The target, a DUF6922 domain-containing protein from Chloroflexota: MNDENRLPKSAYRYFWEIDPAQLDVSAHPRYVIERLLEYGDFPELRWLFRRFPREQIVDTLKRSRQLSRRRAAFWALYFDVPSHSVRCLQKPFHQQRDAIWPY

The starting design, an 87-residue minibinder: MESLAKEVTEVLRDAMERAEDGGDDREIFRDVLEEIKDILKDSPLLEKVEELEENADSNDDSPFDKFVKIFELVAEEAEEELEEEEQ

The site is mostly helical. The target presents a hydrophobic patch of Phe42, Leu45, Phe49, Phe74, Trp75, Leu77 and Tyr78, bordered by Asp41 and by Arg46, Arg50, Arg70 and Arg71. The starting binder covers it mainly with helices 1 and 4. Nothing here is measured in a lab: the structures are computed, and each outcome is a model's prediction about the interface.

## Trial 1: Position 30

Q: What does R30Y do in the binder's helix 2?

A: Predicted affinity is about the same. Neither the charged Arg30 nor the aromatic Tyr30 keeps steady contact with the target, and the starting sequence remains the working design.

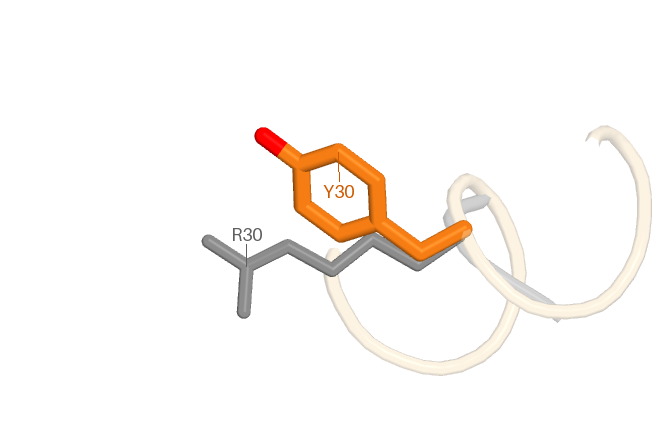
R30Y, with no target residue near enough to draw; close-ups show old side chains in gray, new ones in orange and target residues in blue. Dashes in these pictures mark polar contacts in a single prediction; the discussion ignores those that don't recur across predictions.

## Trial 2: Positions 16 and 64

Q: How does the binder fare with M16L and F64L together?

A: The pair is predicted to impair binding and is dropped. Binder Met16 originally lies against the target's Phe42, Leu45, Phe49 and Tyr78. Binder Phe64 touches target Asp41, Phe42, Leu45, Arg71, Phe74 and Trp75, with a backbone hydrogen bond to Asp41. The variant cannot be placed reliably, so its contacts are unknown. Leucine may not fill the space of a phenyl ring, but this trial cannot separate the substitutions.

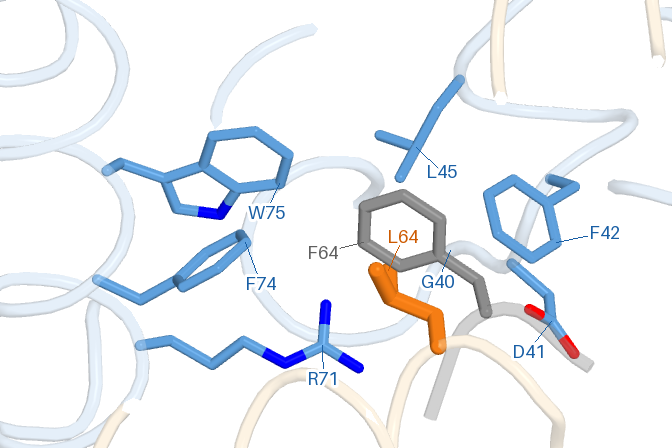
F64L among target residues including Asp41, Phe42, Leu45, Arg71, Phe74 and Trp75.

## Trial 3: Positions 19, 20 and 28

Q: What comes of A19V, E20V and I28V?

A: They are predicted to boost binding, and all three enter the working design. Binder Val19 keeps alanine's contact and backbone hydrogen bond with target Arg46, and also reaches Phe42. Binder Val20 rests on target Phe49 as the glutamate did, though a backbone hydrogen bond to Arg50 is no longer seen here. Position 28, in helix 2, makes no steady contact either way. More nonpolar surface beside the target's rings is a plausible reason, but no single valine can take the credit.

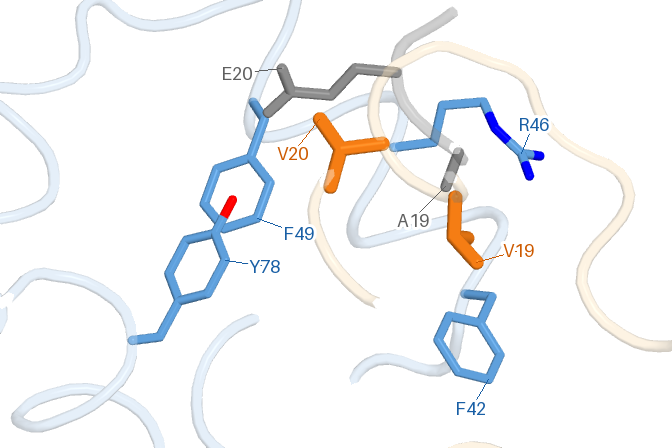
A19V and E20V with target Phe42, Arg46, Phe49 and Tyr78.

## Trial 4: Positions 2 and 72

Q: What is the effect of E2R with E72D?

A: The ranking hardly moves, and neither is kept. Binder Asp72 retains glutamate's salt bridge to target Arg70 but loses the packing against it, suggesting that the shorter acid is sufficient. The charge reversal at binder position 2 involves no steady target contact.

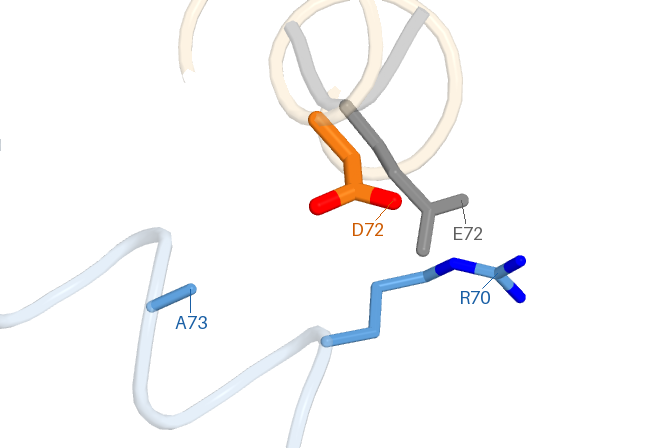
E72D beside target Arg70 and Ala73.

## Trial 5: Positions 85 and 86

Q: Do E85L and E86D, at the end of helix 4, matter?

A: Predicted binding is essentially unchanged. Neither binder position engages the target before or after, so the new leucine has no evident partner there. The working design keeps both glutamates.

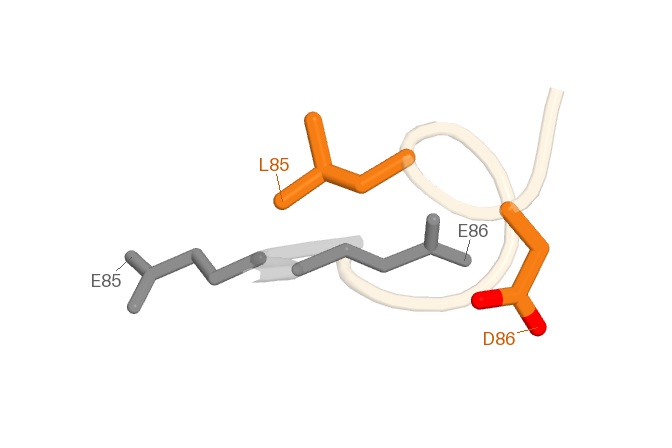
E85L and E86D, with no target residue near enough to draw.

## Trial 6: Positions 4 and 71

Q: What happens with L4K and F71Q?

A: The variant ranks higher and becomes the working design. Binder Gln71 lies against target Phe74 and Leu77, just as the phenylalanine did, while position 4 has no steady contact as leucine or lysine. Both substitutions make the binder more polar, but the contacts do not explain the gain or reveal which is responsible.

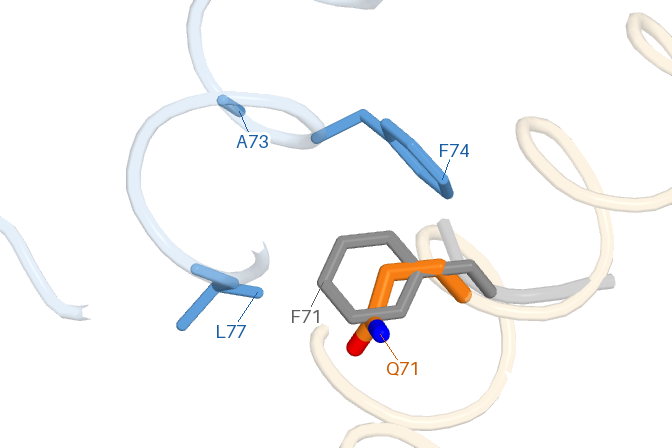
F71Q with target Ala73, Phe74 and Leu77.

## Trial 7: Positions 16 and 62

Q: How do M16R and the loop substitution S62T turn out?

A: Predicted affinity is far lower, and both are discarded. Binder Arg16 still touches target Phe49 and Tyr78, and adds a hydrogen bond to Tyr78, but gives up methionine's contacts with Phe42 and Leu45. Binder Arg13 also loses its hydrogen bond to the backbone of target Leu77. Binder Thr62 meets target Asp41 as serine did. The likelier cause is therefore arginine, whose charge is costly to bury in a hydrophobic patch, though it is not tested alone.

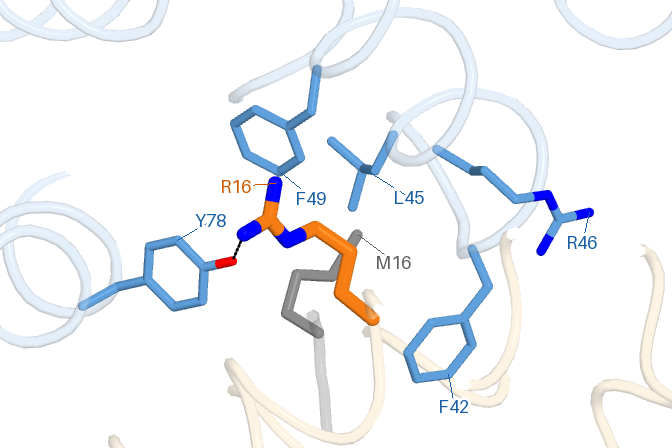
M16R with target Phe42, Leu45, Arg46, Phe49 and Tyr78.

## Trial 8: Position 21

Q: What does D21E change in helix 1?

A: It is computed to be roughly neutral. Binder Asp21 only grazes target Arg50, and the longer glutamate does no more, forming no salt bridge despite the opposite charges. The working design retains Asp21.

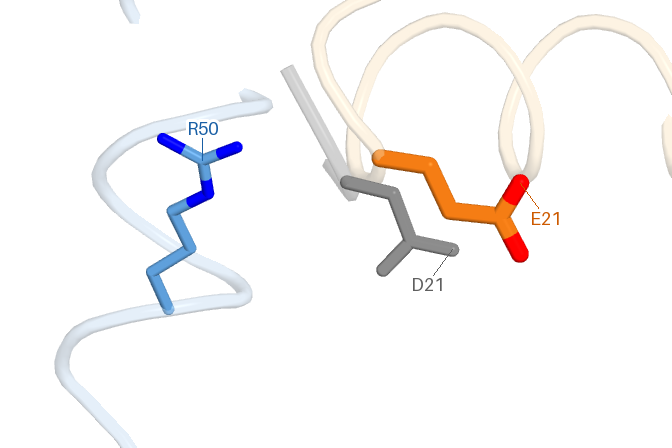
D21E near target Arg50.

## Trial 9: Positions 16 and 80

Q: Where does M16L paired with E80R land?

A: This pair is predicted to improve binding, and both are carried forward. Binder Leu16 keeps methionine's contacts with target Phe42, Phe49 and Tyr78, and exchanges Leu45 for Trp75. A branched, nonpolar side chain plausibly suits these rings. Binder position 80 has no steady contact, although its charge reversal could contribute. The result also casts suspicion on F64L in trial 2, with the caveat that the rest of the binder has since changed.

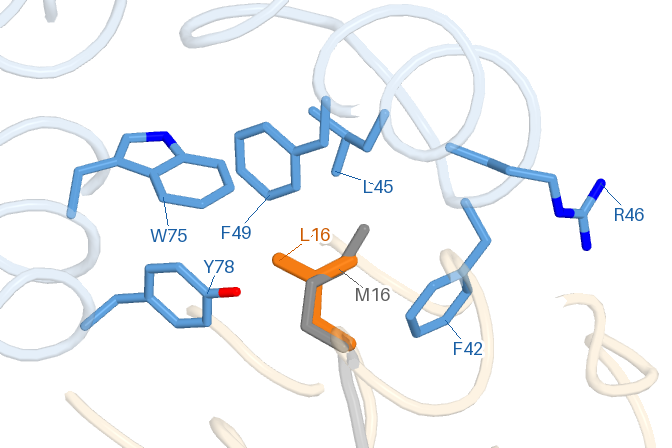
M16L with target Phe42, Leu45, Arg46, Phe49, Trp75 and Tyr78.

## Trial 10: Position 67

Q: What follows from F67Q in helix 4?

A: The substitution is computed to be unfavorable, so the working design keeps Phe67. Both the old and new binder side chains touch target Phe42, but a polar amide is probably a poorer partner for that ring than another ring is. The same exchange is part of a predicted gain at binder position 71, so its effect appears to depend on the surroundings.

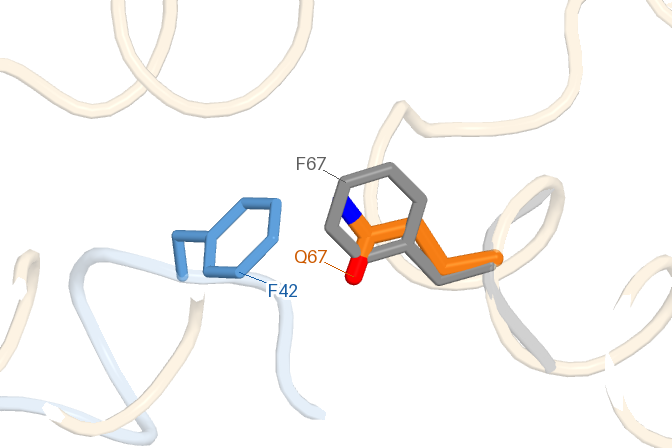
F67Q beside target Phe42.

## Trial 11: Position 75

Q: And A75L, further along helix 4?

A: Predicted affinity is higher, and Leu75 joins the working design. Binder Ala75 has no steady target contact, whereas leucine just brushes target Leu77. Binder Leu12 also picks up contact with target Phe74, as it had in the starting design. With so little direct contact, the larger side chain may act partly by adjusting how helices 1 and 4 sit on the patch.

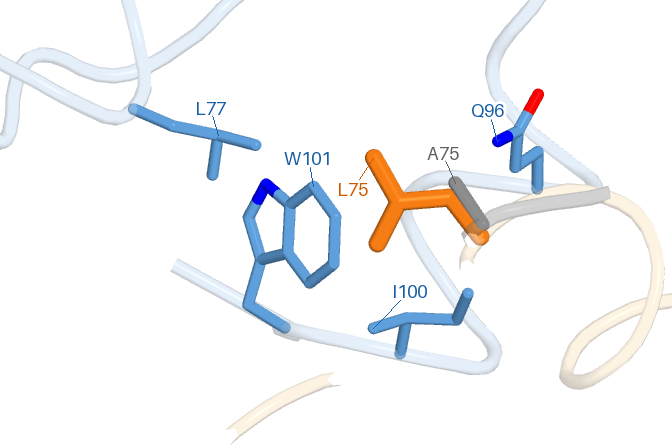
A75L with target Leu77, Gln96, Ile100 and Trp101.

## Trial 12: Positions 9 and 32

Q: What do T9V and V32A do together?

A: They are predicted to boost binding, and the working design takes both. Binder Thr9 only skims target Leu77, but Val9 settles against it. Valine has much the same shape with a methyl in place of the hydroxyl, which should suit a leucine neighbor. Binder position 32 makes no steady contact, though an indirect effect remains possible. The gain comes even as binder Glu17 loses a salt bridge to target Arg54 and a hydrogen bond to Tyr78.

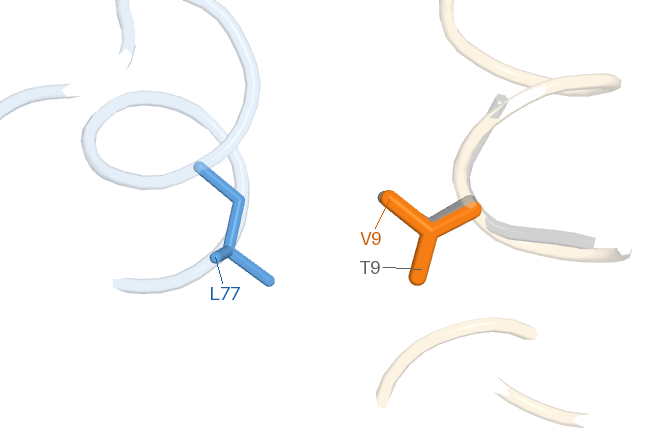
T9V beside target Leu77.

## Trial 13: Positions 62 and 76

Q: How does the design respond to S62G and E76Q?

A: It ranks about level, and neither is adopted. Without serine's side chain, binder Gly62 retains only a faint contact with target Asp41. Binder Asp65 now sits near that like-charged aspartate, and binder Phe29 loses contact with target Phe42, yet no net cost is evident. Binder position 76 has no steady target contact in either form.

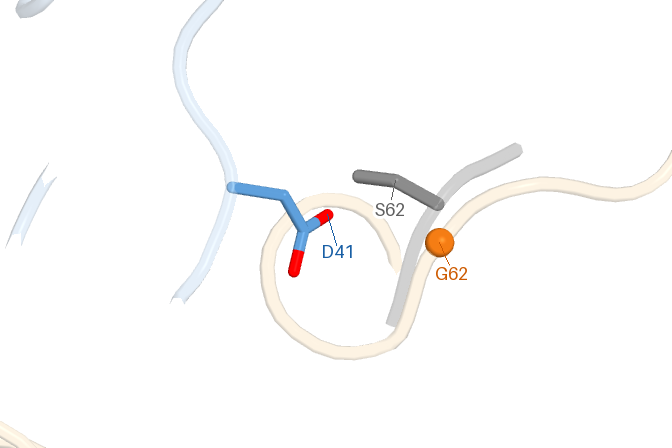
S62G near target Asp41.

## Trial 14: Positions 62 and 72

Q: What if S62G comes with E72D instead?

A: Predicted binding stays much the same, as does the working design. The shifts around target Asp41 and Phe42 repeat those of trial 13. Binder Asp72 keeps both the salt bridge and the packing with target Arg70, while binder Lys69 no longer sits close to that arginine's positive charge. These small changes may offset one another or simply matter little.

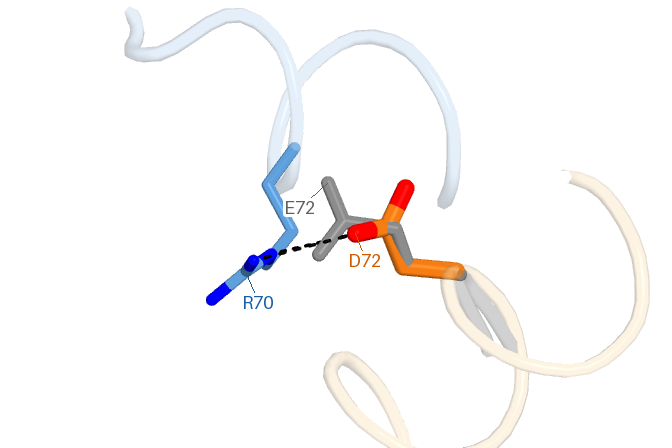
E72D beside target Arg70.

## Trial 15: Positions 21, 70 and 72

Q: What is the result of combining D21E, I70A and E72D?

A: The combination is predicted to diminish binding sharply and is set aside. Binder Asp72 keeps only its salt bridge with target Arg70, Glu21 loses its slight touch on target Arg50, and binder position 70 has no steady contact before or after.

Larger shifts occur elsewhere. Target Arg46 loses its packing with binder Val19 and its salt bridge with Asp25, and target Arg50 loses a backbone hydrogen bond with Val20, present in the working design. New contacts from binder Leu16 and Phe67 to target Phe74, and a hydrogen bond from binder Ser62 to target Asp41, do not compensate. Since D21E and E72D appear harmless in earlier trials, I70A is the main suspect, perhaps because isoleucine supports the binder's own fold.

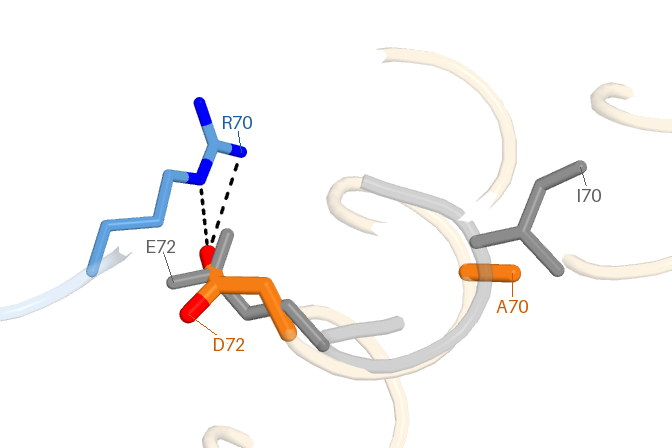
I70A and E72D with target Arg70.

## Trial 16: Positions 2 and 43

Q: What about E2R with the loop substitution S43T?

A: There is no appreciable change in predicted affinity, and neither is kept. Both binder positions lack steady target contacts, with the old side chains or the new.

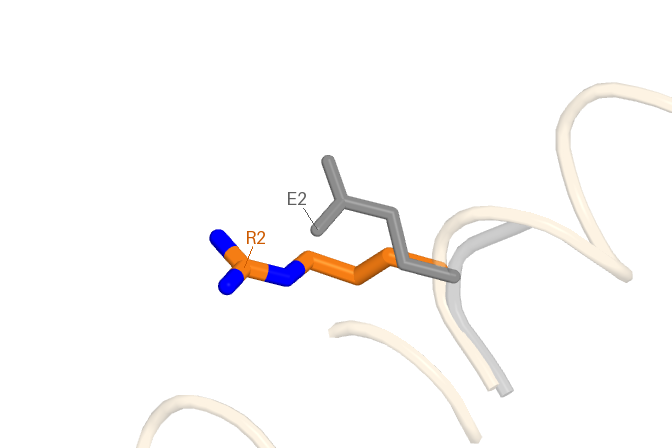
E2R, with no target residue near enough to draw.

## The final design

The best design overall comes from trial 12: MESKAKEVVEVLRDALERVVDGGDDREVFRDALEEIKDILKDSPLLEKVEELEENADSNDDSPFDKFVKIQELVLEEAERELEEEEQ

It carries L4K, T9V, M16L, A19V, E20V, I28V, V32A, F71Q, A75L and E80R. It ranks far higher than the start, and its interface is predicted with confidence.

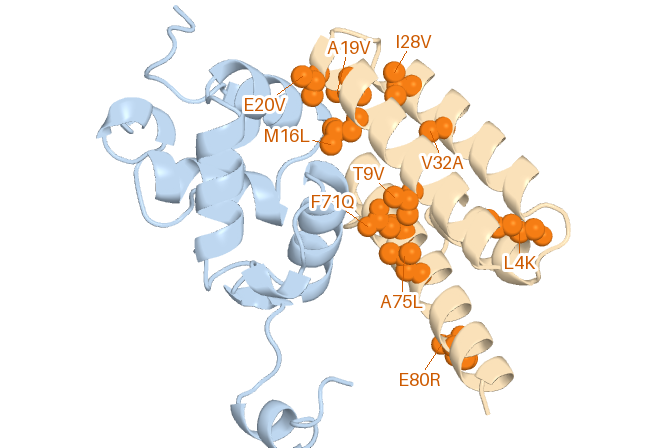
The final complex, with the target in pale blue, the binder in pale orange and side chains that differ from the start as orange spheres.

## What this target wants

The predictions favor a nonpolar face on binder helix 1: Val9 against target Leu77, Leu12 against Phe74, Leu16 among Phe42, Phe49, Trp75 and Tyr78, and Val19 and Val20 against Phe42 and Phe49, respectively. Most of these arrive alongside other substitutions, so their individual contributions are uncertain.

On binder helix 4, they favor aromatic side chains at 64, which spans much of the patch, and at 67, beside target Phe42. Leucine is preferred to alanine at 75, and glutamine is acceptable at 71.

Around the rim, the best design pairs binder Asp25, Asp65 and Glu72 with target Arg46, Arg71 and Arg70, respectively, and either acid appears to serve at 72. Binder Arg13 hydrogen bonds to the backbone of target Leu77 and Tyr78.

The predictions argue against glutamine at binder position 67 and, less directly, against arginine at 16, leucine at 64 and alanine at 70. That last case suggests care in shrinking hydrophobic residues even where they do not touch the target.